Side-chain replacements in a nanobody designed against riboflavin kinase

The target is riboflavin kinase from Dictyostelia: MEIERGSFTPIEKLPLYFKGSVITGFGRGSKQLGIPTANLPVEELEEELKDIPIGVYYGWANVEGLENDNVYPMAMSIGWNPFYKNTKKTIEIHLIHHFERDFYGAELRAIGLGFIRPMCDFKTLEELVKAINDDIEYGKKCLEKPEFKKIKQDPFFINKQ

The starting nanobody, numbered sequentially like the target, is: EVQLLESGGGLVQPGGSLRLSCAASGRQSLIILMAWFRQAPGKERELVSEITYTGSTNYADSVKGRFTISRDNSKNTLYLQMNSLKPEDTAVYYCNANLYEGDMWYDYWGQGTLVTVSS

Co-folded model of the target and the binder:
Amino acid sequence: MEIERGSFTPIEKLPLYFKGSVITGFGRGSKQLGIPTANLPVEELEEELKDIPIGVYYGWANVEGLENDNVYPMAMSIGWNPFYKNTKKTIEIHLIHHFERDFYGAELRAIGLGFIRPMCDFKTLEELVKAINDDIEYGKKCLEKPEFKKIKQDPFFINKQ
Amino acid sequence: EVQLLESGGGLVQPGGSLRLSCAASGRQSLIILMAWFRQAPGKERELVSEITYTGSTNYADSVKGRFTISRDNSKNTLYLQMNSLKPEDTAVYYCNANLYEGDMWYDYWGQGTLVTVSS
Repeated sequence: MEIERGSFTPIEKLPLYFKGSVITGFGRGSKQLGIPTANLPVEELEEELKDIPIGVYYGWANVEGLENDNVYPMAMSIGWNPFYKNTKKTIEIHLIHHFERDFYGAELRAIGLGFIRPMCDFKTLEELVKAINDDIEYGKKCLEKPEFKKIKQDPFFINKQ
Repeated sequence: EVQLLESGGGLVQPGGSLRLSCAASGRQSLIILMAWFRQAPGKERELVSEITYTGSTNYADSVKGRFTISRDNSKNTLYLQMNSLKPEDTAVYYCNANLYEGDMWYDYWGQGTLVTVSS
């Protein structure tokens, strides 16, 4: 399966700055695949996500109080929540870093910088894993651009309290 | 959307056996992980067993050697064979499916089936 990345209309609402407490979510399957995701409360992010197209994005993120607030690459999905009859968006973030422990309840800060691709459905586990790994590699390459690499140092990631 | 329907619960004597089933229906989805949870009166819901799409399993210590989880991917059906049942196994048993659809992870729950282990 061949998925096109990066050939889409620019997203004018980016960069997108947001934060939230990591909640227990739908991450058990993603952890089993070695790509754990963090879910954020959608109610706190409704206005931030209002004009953001659904799809897969890349950027930077950190978790307050873990590993000296180091900032890591991230991939994130912005999609519709079927439990709200597709009237509210949800956001799932995969930090491209192995943490020694879960961080539910910790504050995650993220800056979304670019669009990778529209949402897809996958029929096999192999297609799913390949697509996620390719998204990660694409996002990491994009983050090497000087204009994005400097954002790793953005004051937004500095937690003062 | 996925709907989960459990069956097979009931009243059984200590030492007895029951087999729970859970049928998953709805849109075609990639169901990565299926699980049985249970909730006894006054207790928190707890994981009993889980099974991946590829057949790898995990069990709570309290049921190892007595319960066997299995799934039939062609029918999207989950099973729990419960042997050597004890009064402490009394609970509502819930089917759970964690799936990937539209590049998002979703967690679906059944309505539960009651298992009572009593003389």

All structures and effects described here come from computation rather than experiment.

Round 1 applies L33I, Y100S and D107V to the starting design, the first template. Nanobody L33 touches target R28 and G29, Y100 touches F122 and L128, and D107 touches F26. Computed binding drops sharply. No reliable pose emerges, so the responsible replacement cannot be identified.

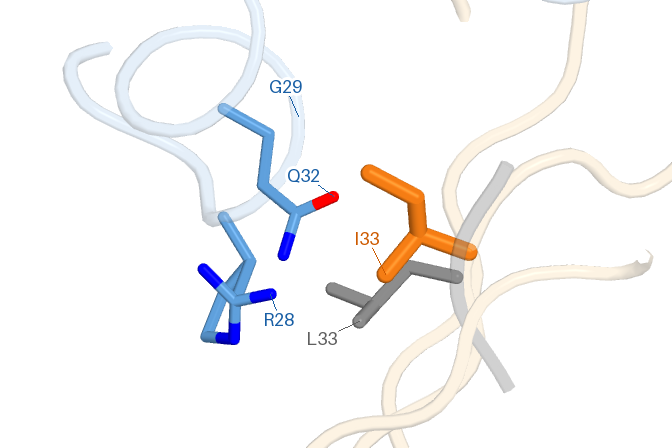
L33I beside target R28, G29 and Q32, with the old side chain gray, the new one orange and target residues blue. Here and below, any dashes link polar atoms that lie close in one sampled model; the text counts only contacts that most of the models share.

Round 2 combines D103N, Y106D and D107R. D103 forms a salt bridge with target R117 and hydrogen bonds with S77 and C120, while Y106 rests on P82 and D107 on F26. The variant ranks far worse and has no dependable pose. Lost charge pairing or aromatic packing may contribute.

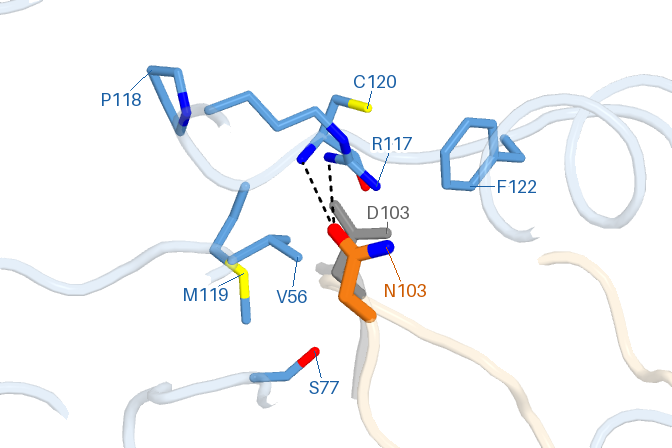
D103N with target residues including S77, R117 and C120.

Round 3 introduces A35Y, N96Y and D103M. A35 grazes target R28, N96 hydrogen bonds to it, and D103 pairs with R117. The combination is computed to be highly unfavorable. The pose is again uncertain, though two tyrosines could plausibly crowd R28.

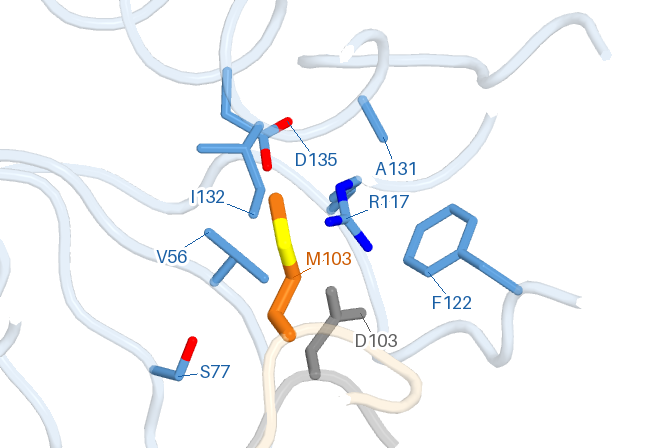
D103M, overlaid on the template's pose, near target V56, R117 and D135.

Round 4 makes one replacement, W105L. The tryptophan lies against target F26, G29, S30, L33 and E92. The modelled interaction gets stronger, and the variant becomes the template. Leucine keeps the backbone hydrogen bond to E92 but sheds the packing, while nanobody L30 gains target F122 and L125 and Y53 gains target L33. A smaller side chain probably lets the loops settle differently, despite the loss of backbone bonds to C120 and D121.

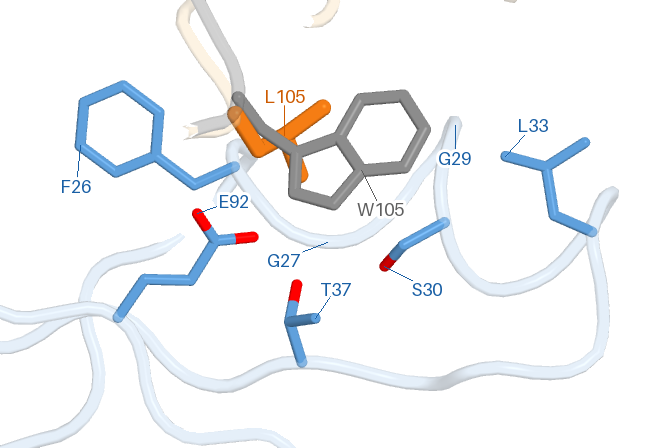
W105L among target F26, G29, S30, L33 and E92.

Round 5 brings Y53K, G102S and L105F. Y53 covers target L33 and L125, G102 skims the C120 to F122 stretch, and L105 bonds to E92. Computed binding goes down. S102 hydrogen bonds to D121 and F105 reaches I35 and T37, but K53 loses target L33. Renewed bulk at 105 or the missing ring at 53 may outweigh the added contacts.

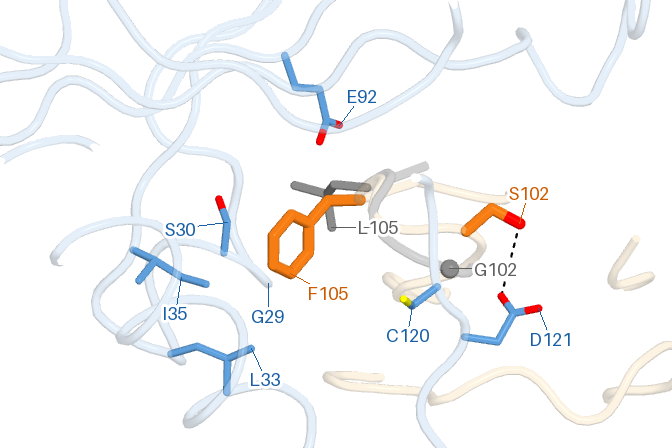
L105F and G102S with target residues including I35, E92 and D121.

Round 6 tests I32V, N98E and Y106F. I32 contacts target G29 and L33, N98 bonds to the G29 backbone, and Y106 bonds to the W80 backbone and touches P82. The set is predicted to stabilize the complex and is carried forward. E98 forms a salt bridge with R28, V32 adds L125, and F106 trades its hydrogen bond for contact with F83. The charge pair is an attractive explanation, but it is not tested alone.

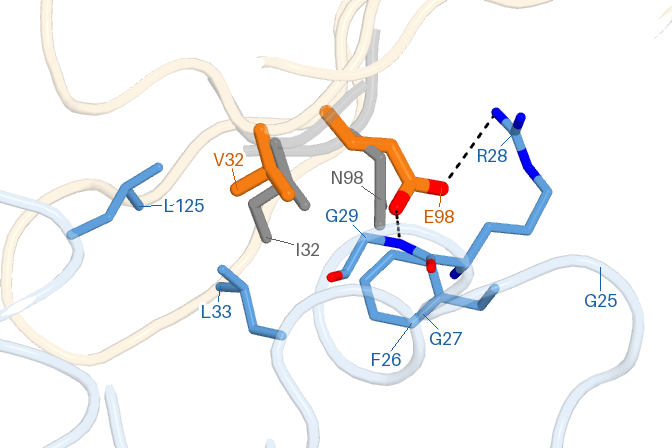
N98E and I32V near target R28, G29, L33 and L125.

Round 7 examines Y108L, at a tyrosine that leans on target F83. The ranking is essentially unchanged, and the template stays. Leucine also contacts F83, suggesting that a ring is dispensable here.

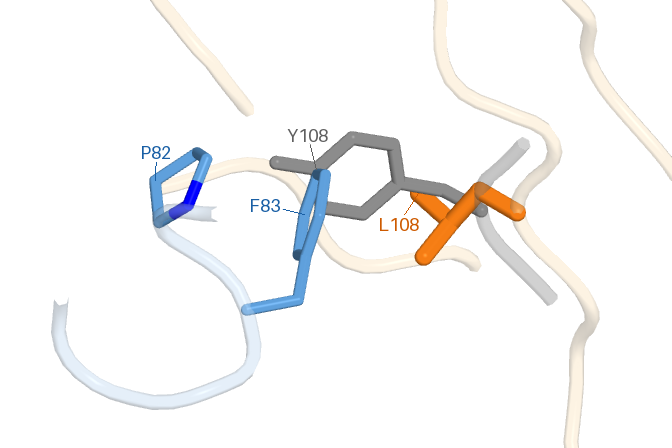
Y108L beside target P82 and F83.

Round 8 pairs T52N with M104L. T52 touches target Q32, and M104 lies across S77, G79, T90, E92 and M119. This variant ranks better and becomes the template. N52 and nanobody E50 now hydrogen bond to Q32, D107 forms a salt bridge with R28, and L104 keeps its predecessor's contacts except T90. Better polar pairing may explain the gain, although either replacement could be responsible.

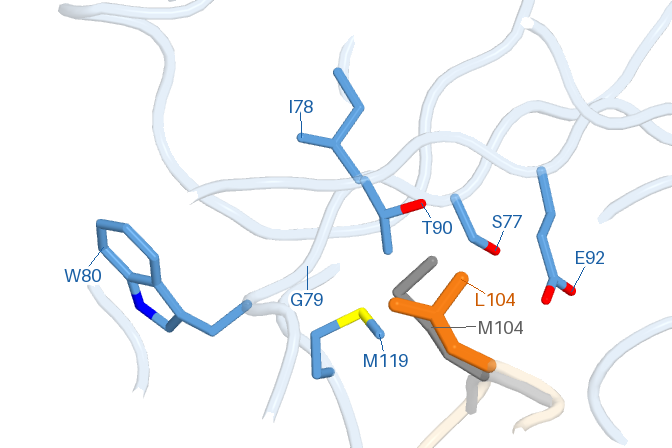
M104L with target residues including S77, G79, E92 and M119.

Round 9 applies L30D and I31V. L30 sits against target F122, T124 and L125, whereas I31 only brushes L125. The modelled interaction gets weaker. V31 remains marginal and D30 largely loses contact, probably because a carboxylate suits this nonpolar patch poorly.

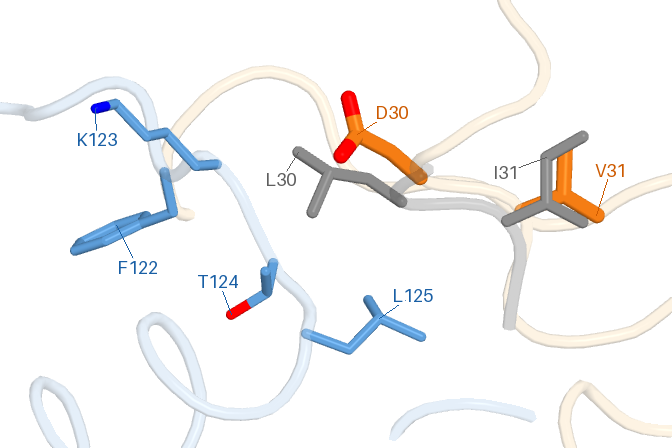
L30D and I31V beside target F122 to L125.

Round 10 combines Y100K, E101Q and L105F. Y100 contacts target L33 and L128, E101 grazes P82, and L105 now lines G27, G29 and S30. The changes are predicted to destabilize the complex substantially. K100 loses target L33, F105 extends toward I35, T37 and L128, and the bridge from E98 to R28 disappears. As in round 5, a ring at 105 accompanies a ring lost elsewhere, so either may be at fault.

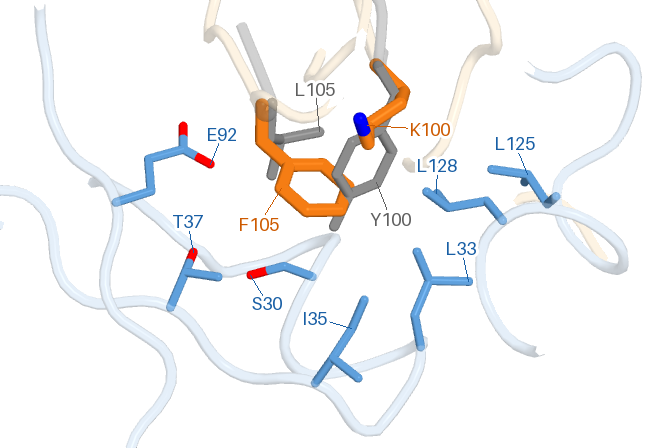
L105F and Y100K with target residues including L33, I35 and L128.

Round 11 introduces S29T and D103P. S29 bonds to the backbone of target K123, while D103 pairs with R117, bonds to the C120 backbone and touches M119 and F122. Computed binding goes down steeply. T29 makes no lasting contact, and P103 retains only M119. Proline may distort the loop, though the lost K123 bond could also matter.

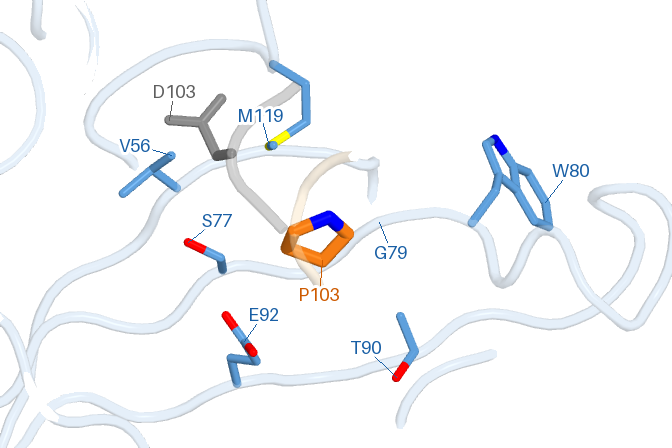
D103P near target V56, S77, E92 and M119.

Round 12 tests I31L and D107E. I31 lies at the edge of target L125, and D107 pairs with R28. The modelled interaction holds about level, and the template stands. L31 stays peripheral, while E107 keeps the salt bridge and adds F26, so either acid appears to serve.

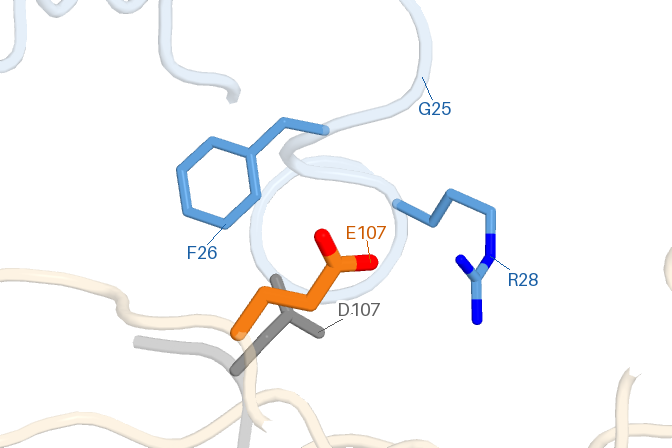
D107E beside target G25, F26 and R28.

Round 13 makes E101R and D103T. E101 skims target P82, and D103 pairs with R117 but also lies near the like-charged D135. The variant ranks about the same and is not adopted. R101 rests on P82, while T103 bonds to S77 and touches M119, F122 and I132. These contacts and relief from D135 may offset the lost salt bridge.

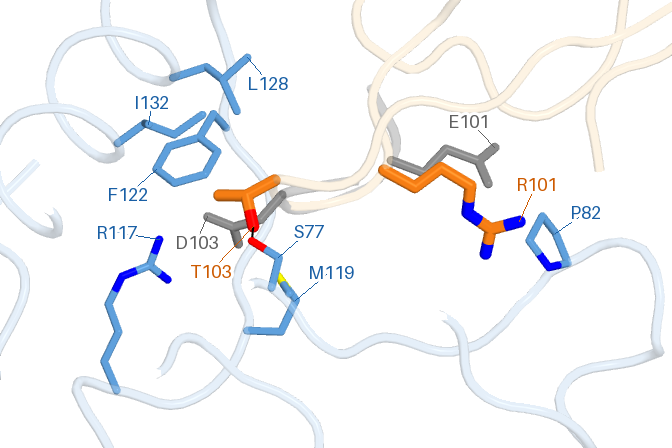
D103T and E101R with target residues including S77, P82, R117 and I132.

Round 14 pairs I31L with S56I. I31 is marginal to target L125, and S56 has no stable partner. Computed binding hardly moves, leaving the template in place. Neither new side chain engages the target appreciably, which likely explains the result.

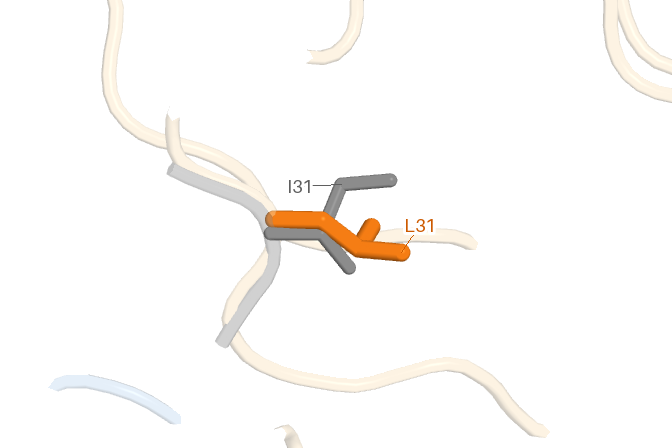
I31L, with no target residue near enough to draw.

Round 15 combines D103T and D107E, at the aspartates paired with target R117 and R28, respectively. The effect is computed to be roughly neutral, and the template is kept. T103 again bonds to S77 and reaches I132, now also L128, while E107 holds R28. The R117 salt bridge thus seems replaceable.

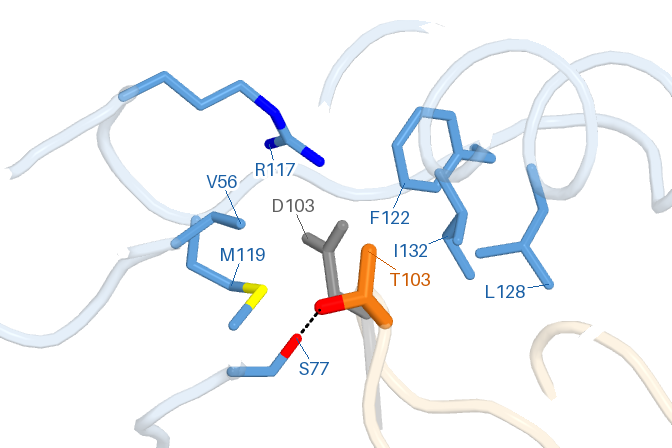
D103T with target residues including S77, R117, L128 and I132.

The best design is the round 8 template, carrying I32V, T52N, N98E, M104L, W105L and Y106F. It ranks far better than the start and has a confidently predicted interface. Its sequence is: EVQLLESGGGLVQPGGSLRLSCAASGRQSLIVLMAWFRQAPGKERELVSEINYTGSTNYADSVKGRFTISRDNSKNTLYLQMNSLKPEDTAVYYCNAELYEGDLLFDYWGQGTLVTVSS

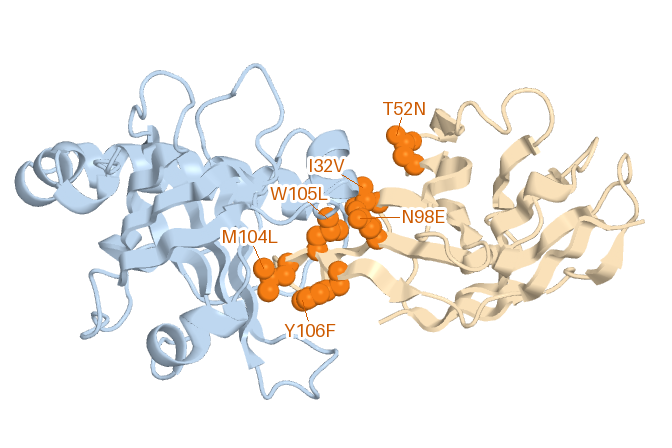
The final complex, with the target pale blue, the nanobody pale orange and side chains that differ from the start as orange spheres.

The predictions favor a binder that surrounds target R28 with acids at 50, 98 and 107 and asparagine at 96, and offers Q32 hydrogen bonds from 50 and 52. Nonpolar or aromatic side chains at nanobody 30, 32, 53 and 100 cover the patch formed by target L33, F122, L125 and L128. Leucines suit 104 and 105, beside target E92, while phenylalanine at 106 and tyrosine or leucine at 108 cover P82 and F83. Position 103 accepts aspartate or threonine, and 31 and 56 appear tolerant. The clearest thing to avoid is a large ring at 105. Charge at 30, lysine at 53 or 100, proline at 103 and tyrosines at 35 and 96 also look unfavorable, although each is tested only alongside other replacements.